Variants of a minibinder against TsaE

The surface covered by this 64-residue minibinder lies on the tRNA threonylcarbamoyladenosine biosynthesis protein TsaE from Actinomycetota. It consists of a hydrophobic loop leading into a strand with charged side chains, bordered by other loops and helical segments. All structures and binding effects described here were computed, and none of the binders was made or assayed.

Target sequence: MNIKISTSNSAETKALGAKLGKLLKAGDCVLLDGELGAGKTTFTQGIASALKIKGDVTSPTFVIAREHKSLSSGPDLVHVDAYRLNTLAEISHLDLVTNIEKAILVVEWGKGLVNDLVAEPIHIKIDHDLNNEFKRDFDISASDSIIKALS

Starting binder: QILPPGAPLVGHIFTEDAPDELWEEIDRFKKENPDVDSPEVLEKAVEIFKKYMPNKPKVYYKPQ

In silico complex, binder last:
């Protein structure tokens, strides 16, 4: 299923990320696409806040993957920049400390890559609004239960 | 394992161990070097990571 949601500022974008983050379970994968500055990192900071991730989440530029520990008993966050990858399976080859099946995986720039790693990723496209610089438009493709909970 | 051609890249880090000074220097470096696909730019970025985290960053190179 899919849903379209708009936000009016970065605080709302982070809140939307947190709303999704509360629905995520160990082994879930979120594929984020959007232009530079579209809000991918702000949205991921929302997810991280819901997962109670230690420390700050920033853009992973120059780094293929960053691991962030949860301060709770919940899953850790693996934050990936897939711009330089050929397939998503390459993520499993990066000597990570955390098993990705026990983590939440957030992948920026994952659109168009061969998905040979996860069965049912959540797809999110984030667009700027040309008429309102603070507005962001989210196109979210996920399971029926996640879409109903976001509605 | 397939990595982007011509690039020495930092494969992953566990960022709770990374000092704030690393991220300040990387942010400054990104502003000065917008061509992030250049192997020379990527190699310089790897050296910044190694400066602050000499035993932590794993670096991946494409085999010839």
């Amino acid at each position: 299923m899919n849903i379209k949601i708009s936000t009016s500022n970065s605080a709302e974008t982070k809140a939307l990320g947190a709303k999704l983050g509360k629905l995520l379970k160990a082994g879930d994968c979120v594929l984020l696409d959007g232009e530079l500055g579209a809000g991918k990192t702000t949205f991921t900071q929302g997810i991280a806040s819901a997962l109670k991730i230690k420390g700050d989440v920033t853009s992973p530029t120059f780094v293929i993957a960053r691991e962030h520990k949860s301060l709770s008993s919940g899953p850790d966050l693996v934050h990936v920049d897939a711009y330089r990858l050929n397939t998503l399976a390459e993520i499993s080859h990066l000597d990570l400390v955390t098993n990705i099946e026990k983590a939440i995986l957030v992948v920026e720039w994952g659109k168009g890559l061969v998905n040979d790693l996860v069965a049912e990723p959540i797809h999110i496209k984030i667009d700027h609004d040309l008429n309102n610089e603070f507005k962001r438009d989210f196109d979210i493709s996920a399971s029926d239960s996640i879409i109903k909970a976001l509605s | 394992q397939i990595l982007p051609p011509g690039a020495p890249l930092v494969g992953h880090i566990f960022t709770e161990d990374a000092p704030d000074e690393l991220w300040e220097e990387i942010d400054r470096f990104k502003k000065e070097n917008p061509d992030v696909d250049s192997p020379e730019v990527l190699e310089k970025a790897v050296e910044i990571f190694k400066k602050y985290m000499p035993n932590k960053p794993k670096v991946y190179y494409k085999p010839q």

At the start, binder residues 10 to 15 ran alongside target residues 64 to 67, joined by backbone hydrogen bonds, while the binder's helices gathered around target Phe62. Each variant was built on, and compared with, the best sequence so far, called the working design.

Variant 1 had lysine in place of Phe14, a binder loop residue that lay against target Glu67, His68 and Lys69. The modelled interface improved, and the change was kept. Lys14 touched only Glu67, while binder Thr15 and Lys30 gained hydrogen bonds to target Arg66 and Thr61, respectively. A positive charge probably suited the nearby glutamate, although no salt bridge appeared.

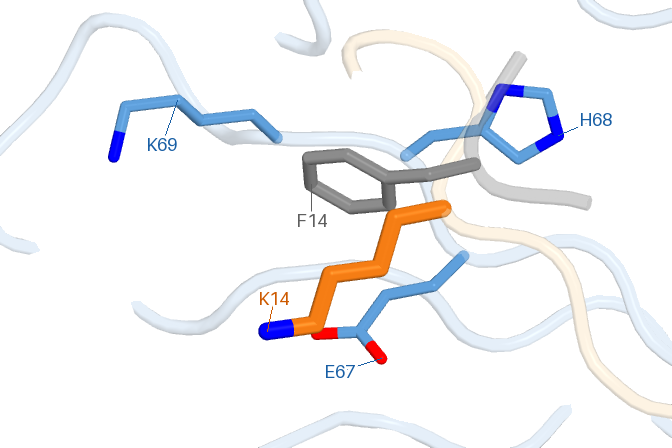
Lysine in place of Phe14, with the old side chain gray, the new one orange, and target Glu67, His68 and Lys69 blue. The close-ups each come from a single predicted structure, whose polar contacts are dashed; the description keeps to bonds found in a majority of the models.

Variant 2 combined tyrosine in place of Gln1, which hydrogen-bonded to target Tyr83, with asparagine in place of Val36, a loop residue touching target Thr61 and Phe62. The pair was predicted to be deleterious. Tyr1 only grazed target Asn86, and Asn36 added a hydrogen bond to target Arg84 but left Thr61. Either loss of packing may have outweighed the polar gain.

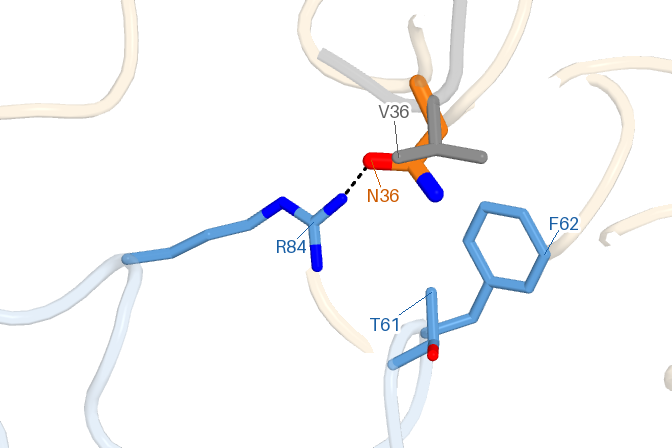
Asparagine in place of Val36, near target Thr61, Phe62 and Arg84.

Variant 3 put tyrosine in place of Gly11, whose backbone paired with target Ile64 and Ala65, and glycine in place of Lys30, which reached target Thr61 and Phe62 from the first helix. The modelled interaction got weaker. Tyr11 met target His93 and Leu94, but binder Tyr60 lost them, and the backbone bond to Ile64 disappeared. Gly30 scarcely reached Phe62, so either change could have been responsible.

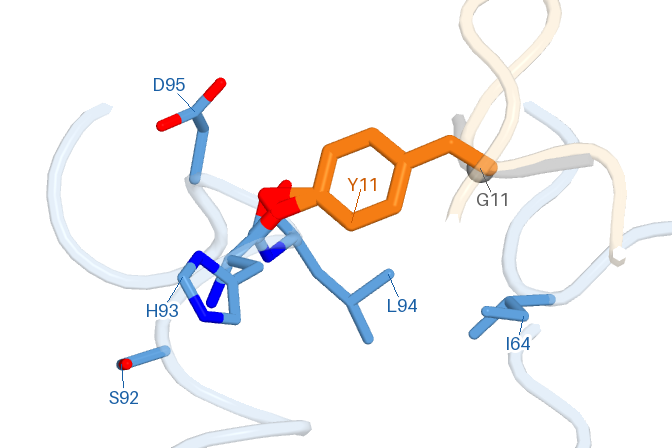
Tyrosine in place of Gly11, with target Ile64, His93 and Leu94.

Variant 4 carried alanine in place of Lys14, the neighbor of target Glu67. This was expected to reduce affinity sharply. The binder could not be placed reliably on the target, so there were no contacts to interpret, but the result suggested that lysine contributed more than the mere removal of phenylalanine.

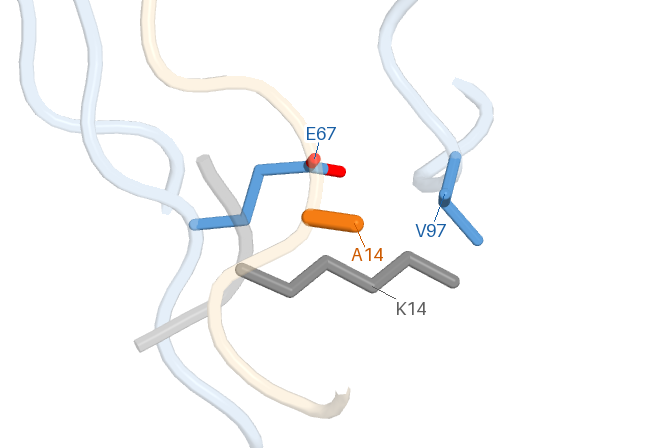
Alanine in place of Lys14, with target Glu67 and Val97.

Variant 5 had aspartate in place of Thr15, which hydrogen-bonded to target Arg66 and Glu67, and leucine in place of Lys62, on the binder's second strand and without a steady target partner. The modelled interaction got stronger, and both changes entered the working design. Asp15 formed a salt bridge with Arg66 and stayed paired with the Glu67 backbone, while Leu62 met target Leu88. Charge pairing, hydrophobic contact or both apparently made up for the loss of the backbone bonds from binder Gly11.

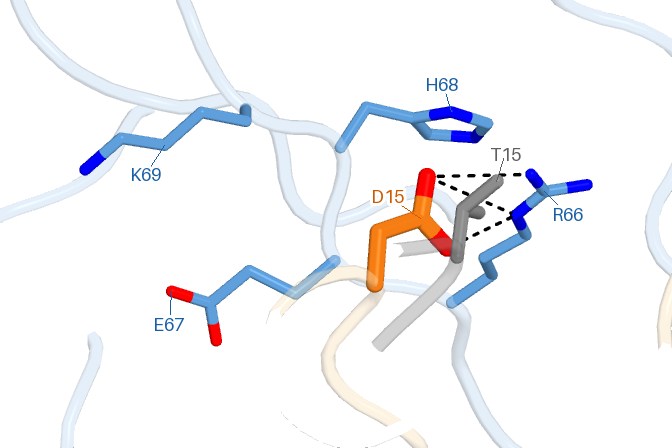
Aspartate in place of Thr15, beside target Arg66, Glu67, His68 and Lys69.

Variant 6 introduced phenylalanine in place of Gly11, now only loosely touching the target, and tryptophan in place of Val36, which rested on target Thr61, Phe62 and Arg84. The modelled interface deteriorated markedly. Phe11 contacted target Ile64 and Asp95, and Trp36 kept the valine's partners. However, binder Tyr60 lost Ile64 and binder Val41 lost Phe62, suggesting that the large rings crowded out existing packing.

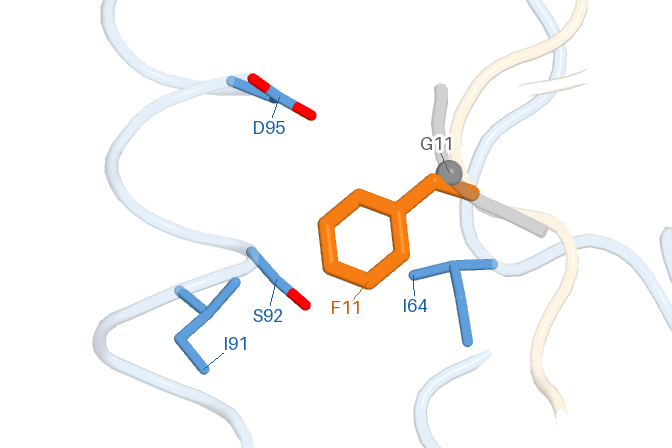
Phenylalanine in place of Gly11, near target Ile64 and Asp95.

Variant 7 had isoleucine in place of His12, a loop residue that touched target Ala65, Glu67 and Val78 and hydrogen-bonded to Glu67. The change was predicted to be deleterious. Ile12 kept Ala65 but exchanged the others for target Asp95 and Leu96. A side chain branched close to the backbone may have been poorly shaped to reach Glu67 and Val78.

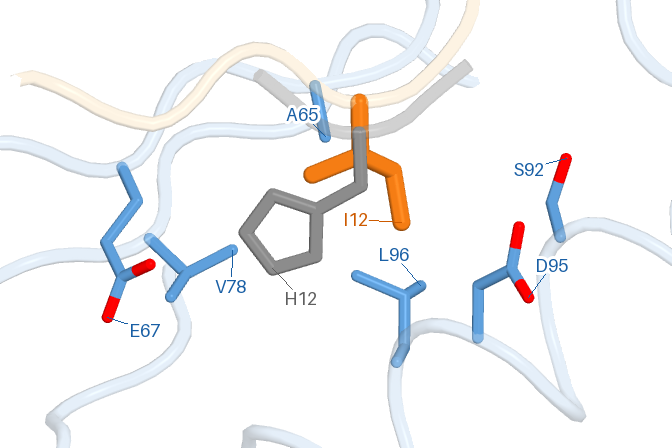
Isoleucine in place of His12, among target Ala65, Glu67, Val78, Asp95 and Leu96.

Variant 8 paired methionine in place of Gln1, next to target Tyr83, with tyrosine in place of His12, next to target Ala65, Glu67 and Val78. The modelled interaction weakened. Both positions kept their partners, with Met1 adding target Arg84 and Tyr12 adding target Leu96 and Asn99. These contacts did not explain the result.

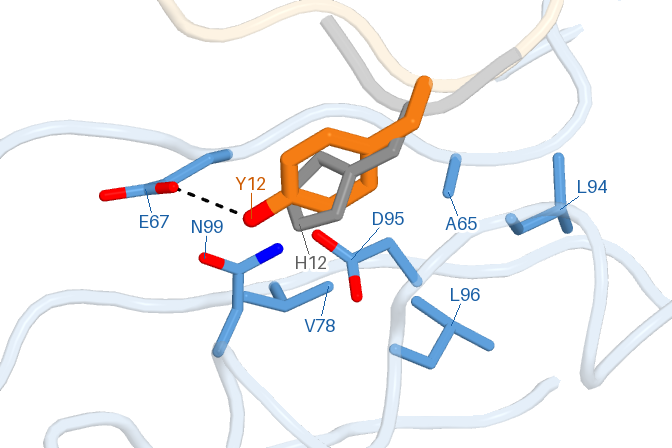
Tyrosine in place of His12, with target Ala65, Glu67, Val78, Leu96 and Asn99.

Variant 9 put threonine in place of Lys14, against target Glu67. It was expected to reduce affinity. Thr14 still touched Glu67, but the adjacent binder Asp15 lost its salt bridge to target Arg66. As with alanine, the loop may have missed a long, positively charged side chain.

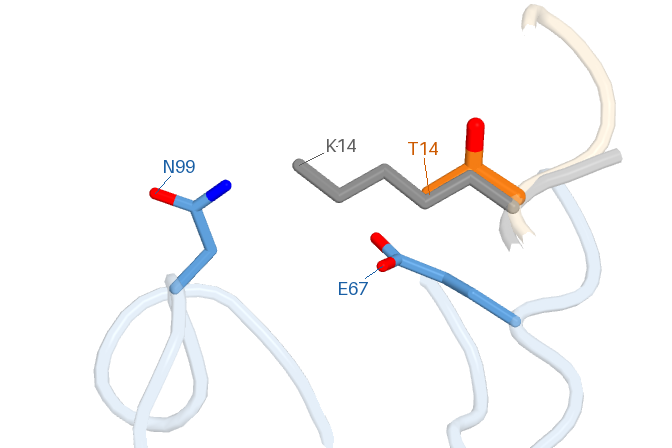
Threonine in place of Lys14, near target Glu67 and Asn99.

Variant 10 had methionine in place of Val10, a first-strand residue lying on target Val63, and leucine in place of Gly11, which brushed target residues 63 to 65 and Asp95. The modelled interface deteriorated. Met10 preserved the valine's contacts, and Leu11 reached target Leu94 and bonded to the Ala65 backbone, but binder His12 lost target Val78. Extra bulk may have nudged this segment out of position.

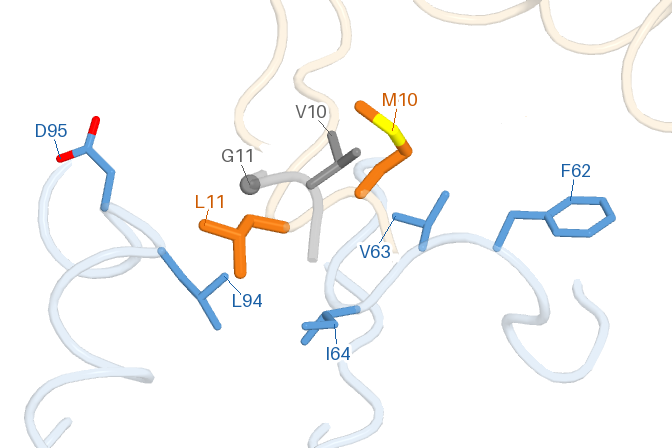
Methionine in place of Val10 and leucine in place of Gly11, with target Val63, Ile64 and Leu94.

Variant 11 carried tryptophan in place of Phe49, which touched target Val63 from the second helix. This was predicted to be strongly deleterious. Trp49 reached target Phe62 as well as Val63, while binder Ile26 lost Phe62. The larger ring probably disturbed a hydrophobic cluster that was already well filled.

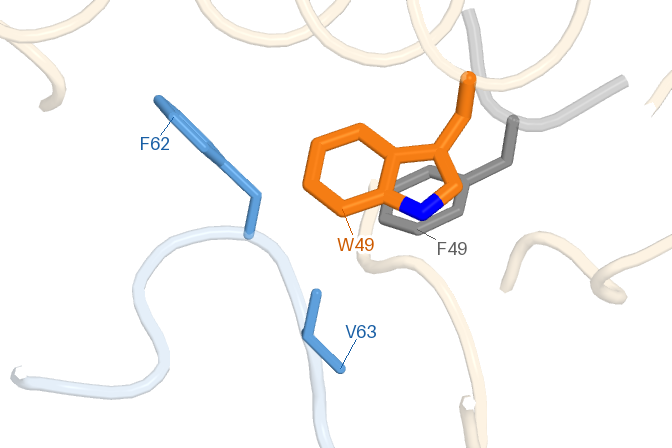
Tryptophan in place of Phe49, beside target Phe62 and Val63.

Variant 12 combined methionine in place of Val10, on target Val63, with leucine in place of Ala45, a second-helix residue facing target Phe62. The modelled interaction got much weaker. Both new side chains touched Phe62, but binder Phe29 lost it and binder Lys30 lost its packing against target Thr61. Overfilling of the space around Phe62 seemed likely, though neither change was examined alone.

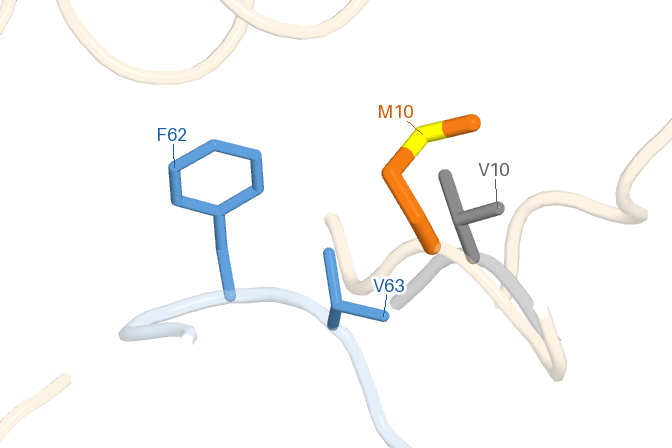
Methionine in place of Val10, with target Phe62 and Val63.

Variant 13 had methionine in place of Gln1, which contacted target Tyr83, and isoleucine in place of Val36, which contacted target Thr61, Phe62 and Arg84. Together they were expected to reduce affinity substantially. Met1 moved to the target's Leu36 and Thr61, binder Ile36 kept only Phe62, and the salt bridge from binder Asp15 to target Arg66 vanished. Either change could have prompted this rearrangement.

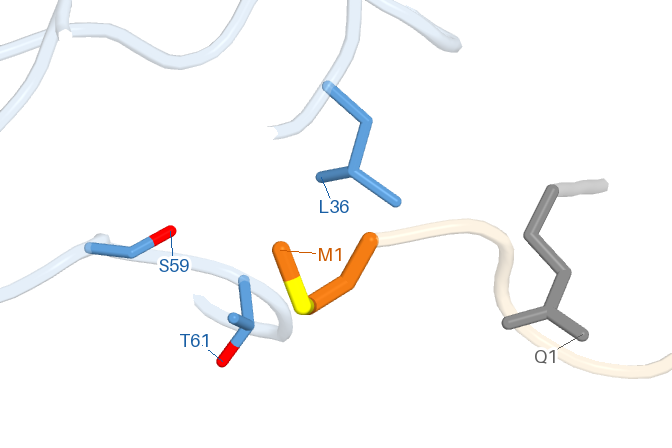
Methionine in place of Gln1, with the old binder laid onto the new pose, near target Leu36, Ser59 and Thr61.

Variant 14 put aspartate in place of His12, a hydrogen-bond partner of target Glu67, and leucine in place of Ile26, which met target Phe62 from the first helix. The modelled interface deteriorated. Leu26 still touched Phe62, whereas Asp12 lost the hydrogen bond and brought a negative charge close to Glu67. Repulsion was a plausible cause, although the leucine may have contributed.

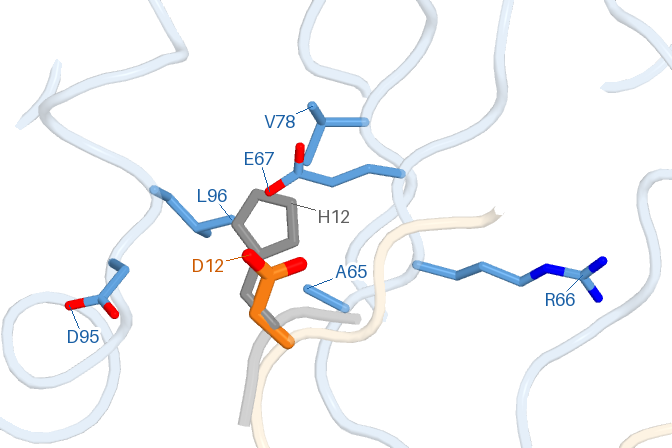
Aspartate in place of His12, among target Ala65, Glu67, Val78 and Leu96.

Variant 15 had arginine in place of Leu42, a second-helix residue resting on target Phe62. The change was expected to enhance affinity and was carried forward. Arg42 retained that packing and hydrogen-bonded to the backbone of target Thr61 and Phe62. Its long stem apparently stood in for leucine, while the bonds from its tip outweighed the nearby positive charge of target Arg84.

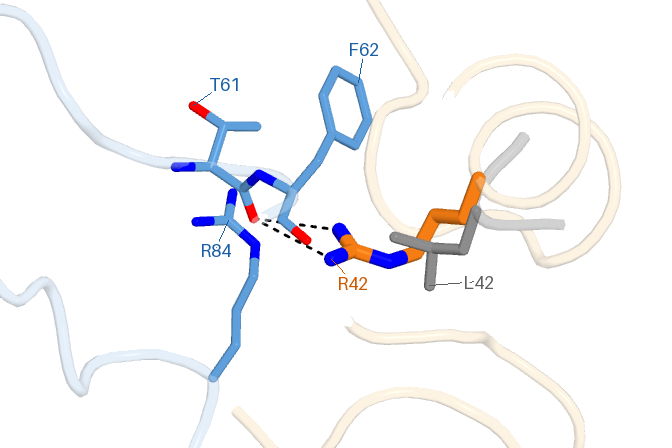
Arginine in place of Leu42, near target Thr61, Phe62 and Arg84.

Variant 16 introduced methionine in place of His12, by then contacting target Ala65 and Glu67, and methionine in place of Leu62, which touched target Leu88. The modelled interface improved, and this became the working design. Met12 lay against Ala65 and Glu67 and regained target Val78, while binder Met62 made only glancing contacts. A flexible, unbranched chain may have fitted well at position 12, but the two effects were not separated.

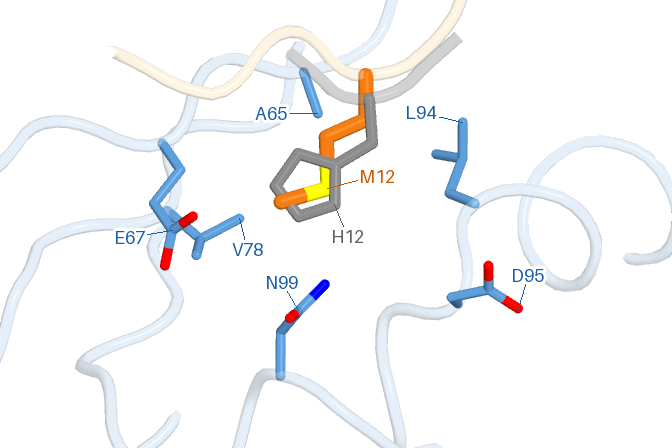
Methionine in place of His12, with target Ala65, Glu67 and Val78.

Variant 17 carried isoleucine in place of Leu9, which met target Val63, Ile64 and Leu85 from the first strand. It was predicted to be neutral and was not adopted. Ile9 had the same partners, suggesting that this hydrophobic patch accepted either shape.

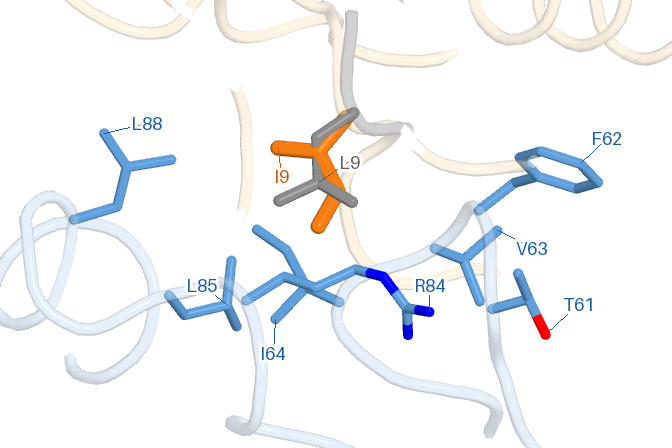
Isoleucine in place of Leu9, beside target Val63, Ile64 and Leu85.

Variant 18 had leucine in place of Lys14, on target Glu67, and valine in place of Glu16, a loop residue that grazed target Lys69. The modelled interaction became far weaker. The binder shifted, bringing Leu14 onto target Val63 and Met12 onto target Phe62, while Val10 lost its contacts with both and Val16 had no steady partner. A more hydrophobic loop may have favored sliding along the target strand.

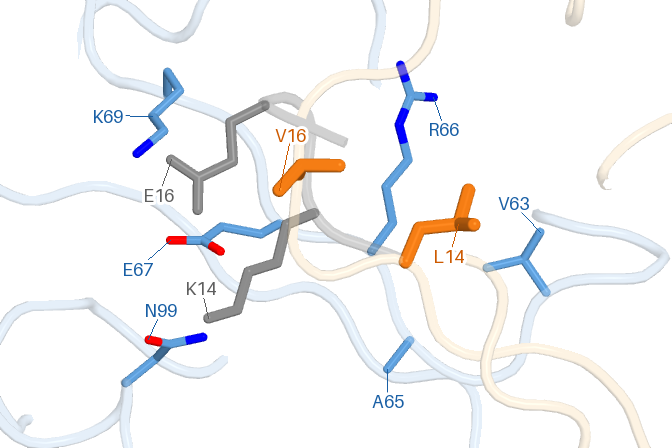
Leucine in place of Lys14 and valine in place of Glu16, with target Val63, Ala65, Glu67 and Lys69.

The best design overall was variant 16, which differed from the start by Met12, Lys14, Asp15, Arg42 and Met62. Its modelled interface was greatly improved over the starting one and was predicted with confidence.

Final binder: QILPPGAPLVGMIKDEDAPDELWEEIDRFKKENPDVDSPEVREKAVEIFKKYMPNKPKVYYMPQ

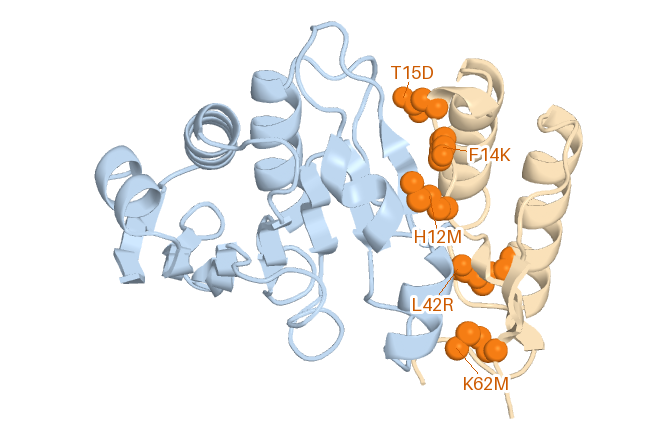
The whole final complex, with the target pale blue, the binder pale orange and the side chains that differ from the start as orange spheres.

The predictions favor a binder that pairs its backbone with target residues 62 to 67, here through Val10, Ile13 and Asp15, and encloses target Phe62 with Ile26, Phe29, Lys30, Val36, Val41, Ala45 and Phe49. Arginine at binder position 42 suits this enclosure because it can both pack and hydrogen-bond to the target backbone. Along the paired segment, the preferred side chains are leucine or isoleucine at 9 and lysine at 14, beside target Glu67. Methionine at 12, reaching target Val78, and aspartate at 15, opposite target Arg66, are also favored, though each arrived with a second change.

The predictions argue against tryptophan at binder position 49, isoleucine at 12 and uncharged residues at 14. Less certainly, since the evidence came from paired changes, they disfavor enlarging Val10, Gly11, Val36 or Ala45, replacing Gln1, removing the Lys30 side chain, or putting aspartate or tyrosine at 12. On this surface, a bulkier side chain often gained a modelled contact only at the expense of one that another residue already made.